Biochemist: How does a small binder grip a surface where greasy side chains lie among charged ones? That is the problem posed by this putative pre-16S rRNA nuclease from the Parcubacteria group.

The target sequence is: MKILGVDYGTKRIGLAITDADATMAFPHSVIKNDNKILENFSKVISDNDVKAIIIGESKNYKMEDNLIMEDIINLKKVLEKEFDLEVDLHPEVLTSAQAEFIQGKNDMIDASAASIILQSYLDSNKRDSNKKV

The starting minibinder is: SEEERLRRGLEEFRLELSYNAFHGEPVDAEIGGRRVYASPDSLEFDASEFPPEVVEEIRRMYEAYREYVRSR

The predicted pose of the binder on its target:
């Protein structure tokens, strides 16, 4: 089963996808955050037979953060309803090395961020079920 | 510690595999000071230099990388 990772932004949304066994996350694409957002998600979900979605949580603690989190929560609800999929939130926590790695990948920054979020989710579940390195 | 170095090296290798897969590009990396080379055609490293569980992880990551490159 493939899992879709989402890095939500006010103008652009980064997408990442797993392999069939949900072992690794890969950058997939960047879509515009506009009135065609459900159409764009529908295409990606259908083309990849996506079975679950992980959306990154913002860590900005200003007034804009409240508005972005409201949009993220609404997106979660809409995606759950429209596609009948599990949609969960996962914290966007990057190490300094991960942030630097992404900045060096200019043509895929948003999608690379989405892949790191998705991989963090996979690693969390892996640690729960696999206690060895 | 050696376990920390291996874990960090595995994480870095995974990041490089993930990014380079988009363009079908190889990864020439080090994990715990040991060279690991991966391309869509081959995975090259000295398995005797790593604990078995690390070898298994490297091979699993490589298989996911190869699957992704082939599906593009």
């Amino acid at each position: 089963m493939k899992i879709l990772g989402v890095d939500y932004g006010t103008k652009r949304i980064g997408l990442a996808i797993t392999d069939a066994d949900a072992t690794m996350a890969f950058p997939h694409s960047v879509i515009k955050n506009d009135n065609k957002i459900l159409e764009n998600f529908s295409k990606v979900i259908s083309d990849n037979d996506v079975k679950a979605i992980i959306i990154g949580e913002s860590k900005n603690y200003k007034m804009e953060d409240n508005l972005i989190m409201e949009d993220i929560i609404n997106l979660k609800k809409v995606l759950e309803k429209e596609f009948d999929l599990e949609v969960d939130l996962h914290p966007e926590v990057l190490t300094s090395a991960q942030a630097e790695f992404i900045q060096g990948k200019n043509d895929m920054i948003d999608a690379s961020a989405a892949s790191i979020i998705l991989q963090s989710y996979l690693d969390s579940n892996k640690r729960d079920s696999n206690k060895k390195v | 510690s050696e376990e920390e170095r291996l874990r960090r090296g595995l994480e870095e290798f995974r990041l490089e595999l993930s990014y380079n897969a988009f363009h079908g590009e190889p990864v020439d990396a080090e994990i715990g000071g040991r060279r690991v080379y991966a391309s869509p055609d081959s995975l090259e490293f000295d398995a005797s230099e790593f604990p078995p569980e690390v070898v298994e992880e490297i091979r699993r990551m490589y298989e996911a990388y190869r699957e992704y490159v082939r599906s593009r």

Structural biologist: Every structure and outcome here comes from computation, not from experiment. The binder presents two helices. The first meets the target's helical F101 and I116 and its strand residues M24 to F26. The second lies against that same strand and the target's loop residues D19 and T23.

Biochemist: The first step combines L15→K in the first helix with A64→D in the second. What happens?

Structural biologist: The design is far less likely to bind, by the model, and has no reliable placement. Binder L15 originally touches target F101 and I116, while A64 nestles among target D19, T23, M24 and F26. Both edits probably put charge into greasy surroundings, the aspartate also facing another acid, but their effects cannot be separated.

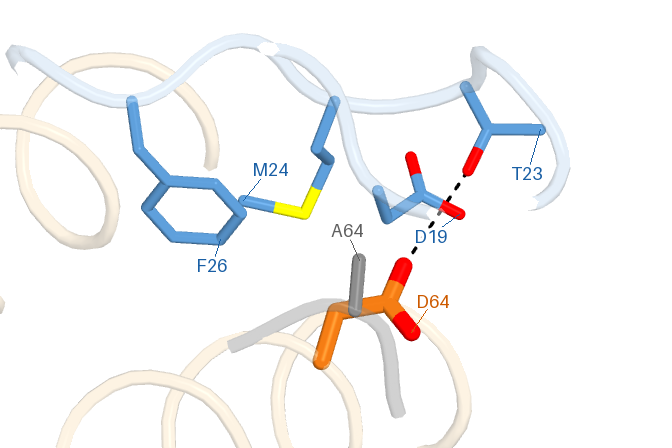
A64→D beside target D19, T23, M24 and F26, with the old side chain gray, the new one orange and target residues blue. Each close-up shows one of several predicted models, with close polar atoms joined by dashes; the text goes by what most predictions agree on, which may be fewer bonds.

Biochemist: What about Y68→F, in the second helix?

Structural biologist: Predicted affinity is about unchanged, so the edit is not kept. Tyrosine rests against target F26 and hydrogen-bonds to the backbone of target P27. Phenylalanine gives up that bond, keeps F26 and reaches target I17, apparently an even trade.

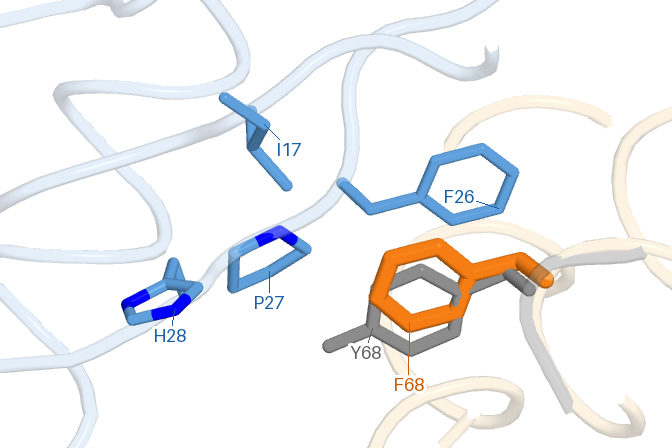
Y68→F with target I17, F26, P27 and H28.

Biochemist: And the same edit nearby, Y65→F?

Structural biologist: It is computed to be neutral and is left behind. Either ring only grazes target F26, so the hydroxyl seems to matter little. Binder E67 settles against target D19 and A20, without evident benefit.

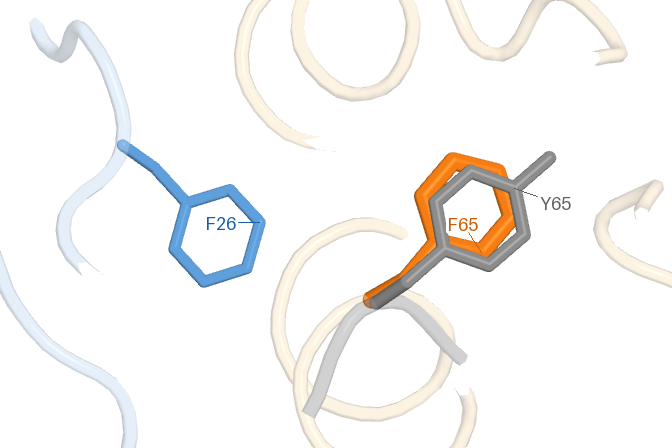
Y65→F near target F26.

Biochemist: How does R14→P with Y68→Q fare?

Structural biologist: The pair is predicted to destabilize the complex. In the first helix, R14 lies along target M24 and Q119 and forms a salt bridge with target D123. Proline retains only M24 and may strain the helix. Glutamine at 68 still meets target F26 but lacks the backbone bond. Other contacts rearrange too, so neither edit can take the blame alone.

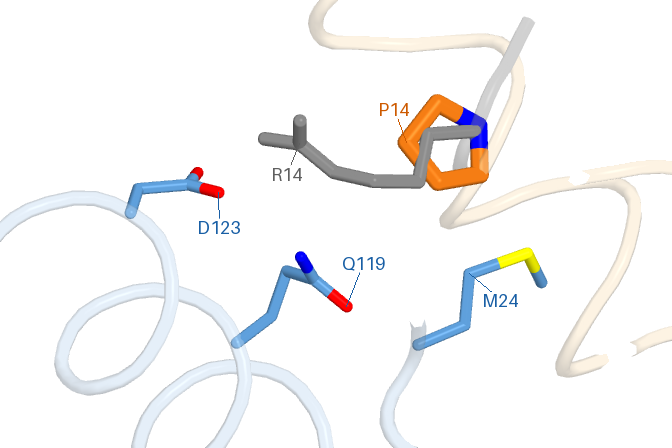
R14→P with target M24, Q119 and D123.

Biochemist: Suppose E53→D accompanies A64→F, both in the second helix.

Structural biologist: That is a far poorer predicted binder, with no dependable docking. Binder E53 has no lasting target contact, whereas A64 sits close against the target's strand and loop. I suspect a phenyl ring cannot fit there, though this step does not isolate it.

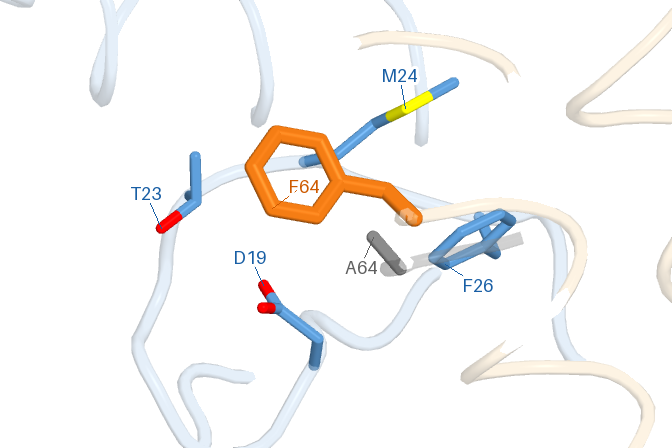
A64→F among target D19, T23, M24 and F26.

Biochemist: What of L15→I with M61→V, both still hydrophobic?

Structural biologist: Predicted affinity falls steeply, and the binder's position becomes uncertain. Leucine had reached target F101 and I116, and methionine, from the second helix, target M24. Both replacements branch near the backbone, which suits helices less and changes their reach. Either or both could be responsible.

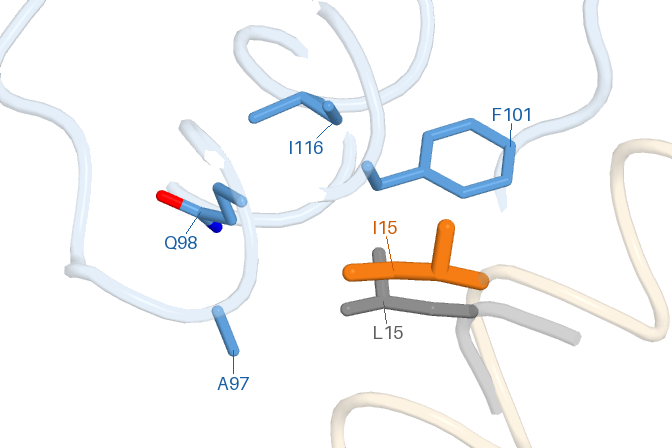
L15→I with target A97, Q98, F101 and I116.

Biochemist: What does S18→Y do in the first helix?

Structural biologist: It is computed to be strongly unfavorable. Serine hydrogen-bonds to the backbone of target A25, while with tyrosine no convincing complex emerges. Such a short side chain reaching the target's backbone suggests little room for a ring.

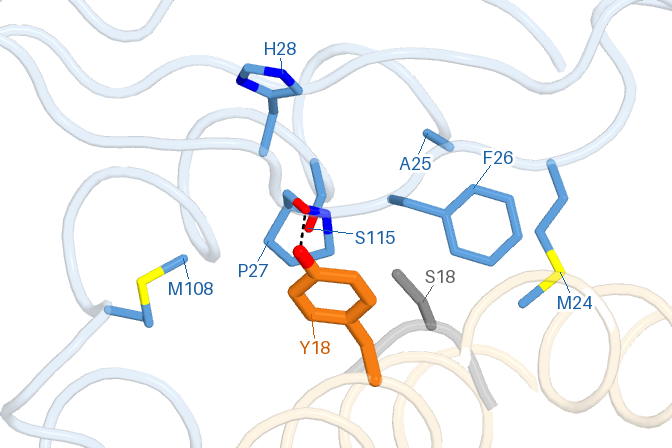
S18→Y with target M24 to H28, M108 and S115.

Biochemist: And R14→Q with A21→F, in that same helix?

Structural biologist: Binding is less likely, by the model. Glutamine hydrogen-bonds to target Q119 but loses target M24 and the D123 salt bridge. Alanine at 21 had touched target F26, while phenylalanine finds no stable partner. The binder shifts, bringing its Y65 onto the target strand and breaking its S18 bond to target A25. Lost charge or added bulk could lie behind this.

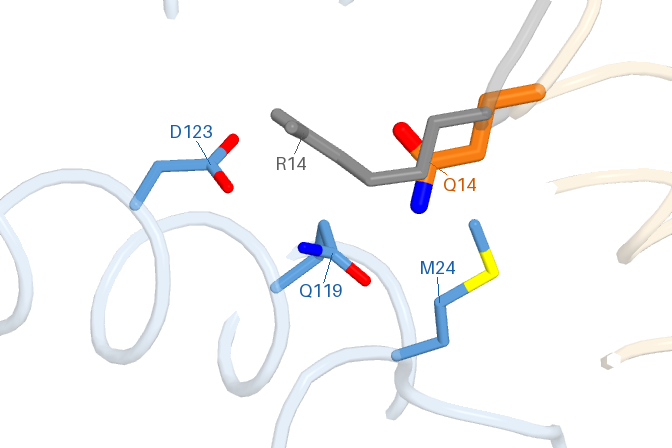
R14→Q with target M24, Q119 and D123.

Biochemist: Does E67→F change anything in the second helix?

Structural biologist: Predicted affinity falls. Glutamate sits near target D19, a like charge, but also hydrogen-bonds to the backbone of target A20. Phenylalanine removes both the repulsion and the bond, and makes no consistent contact of its own.

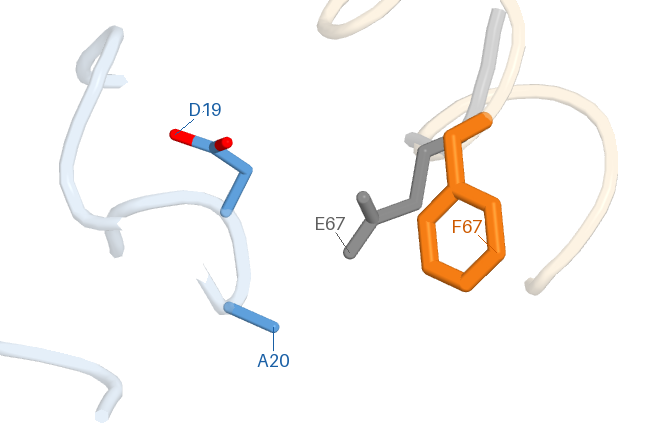
E67→F near target D19 and A20.

Biochemist: How about E67→D instead?

Structural biologist: It is an equally good predicted binder, and the start remains the best design so far. Aspartate loses the same contacts, so their loss alone cannot explain the phenylalanine result. Perhaps this exposed spot simply prefers a polar side chain.

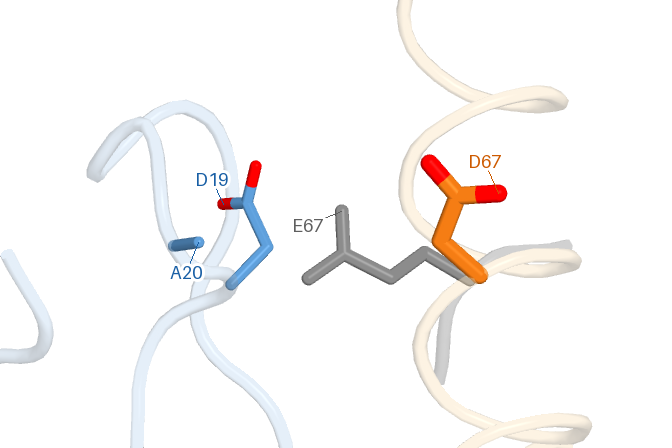
E67→D near target D19 and A20.

Biochemist: Back at position 68, what does Y68→H give?

Structural biologist: It is predicted to stabilize the complex, and becomes the best design so far. Histidine keeps target F26 and drops the bond to target P27. A smaller, polar ring may suit this edge better than tyrosine or phenylalanine, but the contacts do not explain the gain.

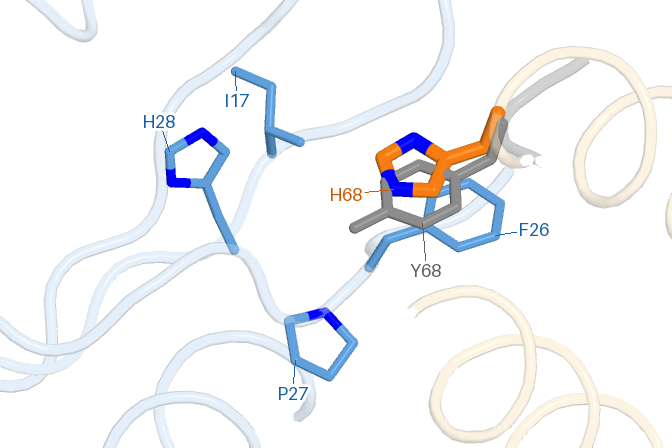
Y68→H with target I17, F26, P27 and H28.

Biochemist: With that histidine in place, what about Y19→M in the first helix?

Structural biologist: Predicted affinity rises, and the edit is carried forward. Tyrosine touches target F101, K105 and M108. Methionine lets go of M108, keeps the other two and adds target P27, S112 and I116. Its flexible, nonpolar chain probably follows the hollow between the target's helices and strand better than a rigid ring.

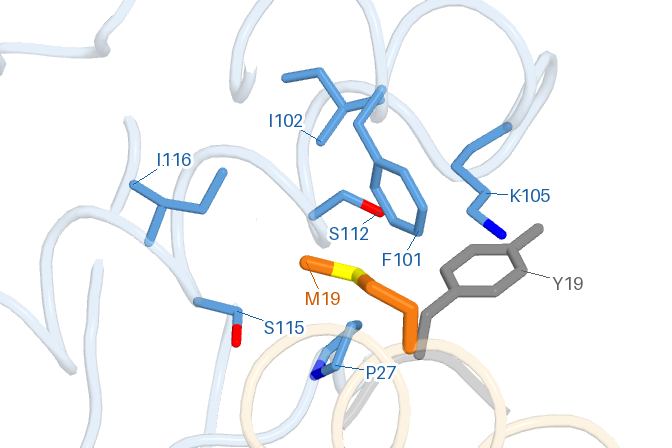
Y19→M with target P27, F101, I102, K105, S112, S115 and I116.

Biochemist: And next door, S18→N?

Structural biologist: The design is much less likely to bind, by the model, and cannot be placed with confidence. In the best design so far, serine hydrogen-bonds to both the target's A25 backbone and its S115. Asparagine can form such bonds too, so, as with tyrosine, size and geometry are the likely obstacles.

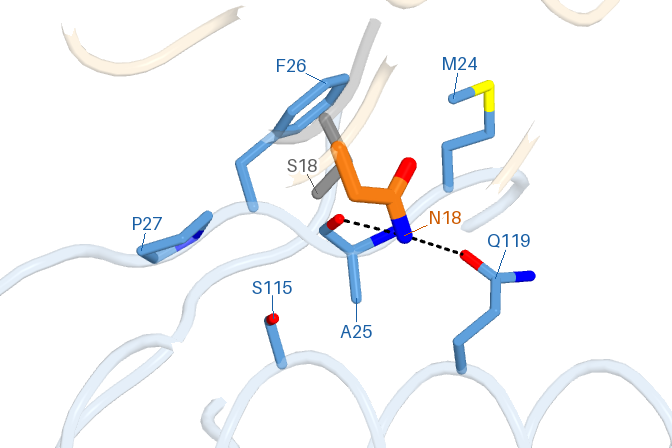
S18→N with target M24 to P27, S115 and Q119.

Biochemist: What comes of L15→W together with H68→L?

Structural biologist: They are predicted to destabilize the complex severely. Yet tryptophan still meets target F101 and I116, and leucine still meets target F26. With the partners unchanged, the contacts reveal neither the cause nor which edit matters more.

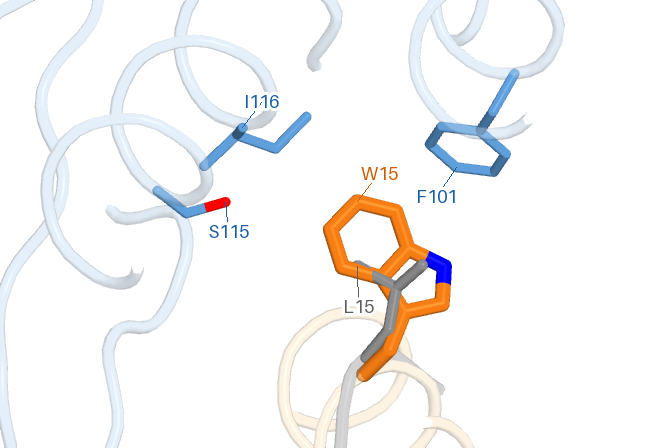
L15→W with target F101, S115 and I116.

Biochemist: What about G32→A, in a binder loop?

Structural biologist: Predicted affinity stays about level, and glycine is retained. Neither residue engages the target, so the added methyl has nothing there to act on.

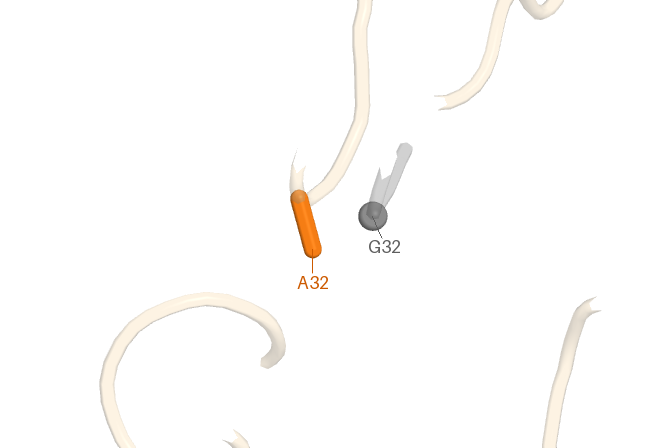
G32→A, with no target residue close enough to draw.

Biochemist: And S39→T with M61→Y?

Structural biologist: The pair is computed to be favorable, and both edits are kept. Position 39, in a binder strand, has no steady target contact with either residue. At 61, methionine touches target M24, and tyrosine covers target T23 as well. That broader coverage plausibly helps, even with binder E11 now near the like-charged target D123, but neither edit is tested alone.

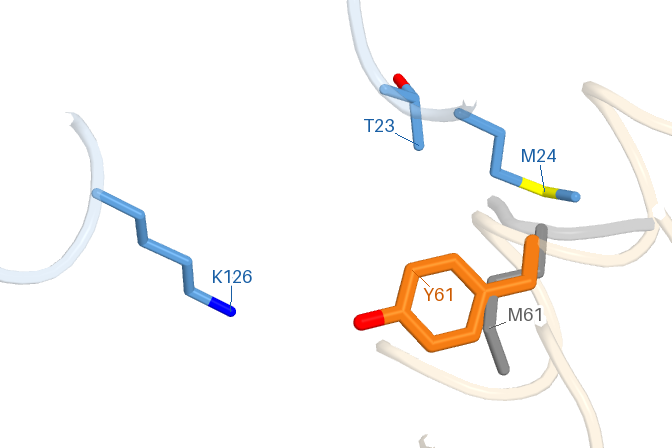
M61→Y with target T23, M24 and K126.

Biochemist: Which design is best overall?

Structural biologist: The one carrying Y19→M, S39→T, M61→Y and Y68→H. It is a far better predicted binder than the start, with a confidently modelled interface.

Its sequence is: SEEERLRRGLEEFRLELSMNAFHGEPVDAEIGGRRVYATPDSLEFDASEFPPEVVEEIRRYYEAYREHVRSR

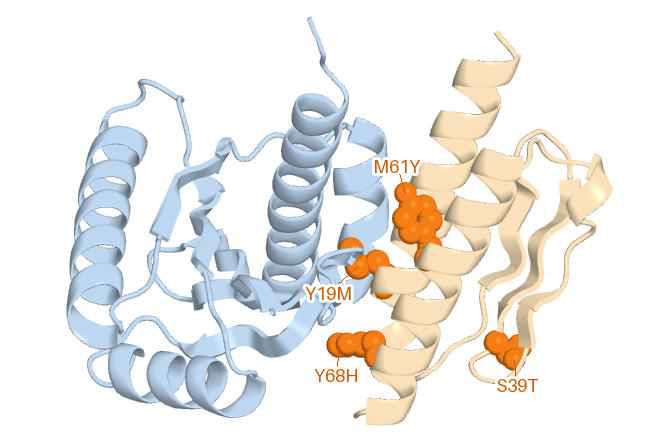
The whole final complex, with the target pale blue, the binder pale orange and the side chains that differ from the start as orange spheres.

Biochemist: So what does this target want from a binder?

Structural biologist: On the binder's first helix, the predictions favor a small serine at 18, bonding to target A25 and S115, and a flexible methionine at 19, reaching target P27, F101 and I116. On the second, they favor histidine at 68 against target F26.

From paired edits, and so less certainly, they favor arginine at 14 for target D123, leucine at 15 for target F101 and I116, tyrosine at 61 over target T23 and M24, and alanines at 21 and 64, where the binder comes close to the target strand.

They argue against enlarging 18 or placing a greasy ring at 67, and more tentatively against charge at 15, charge or bulk at 64, and giving up the salt bridge at 14.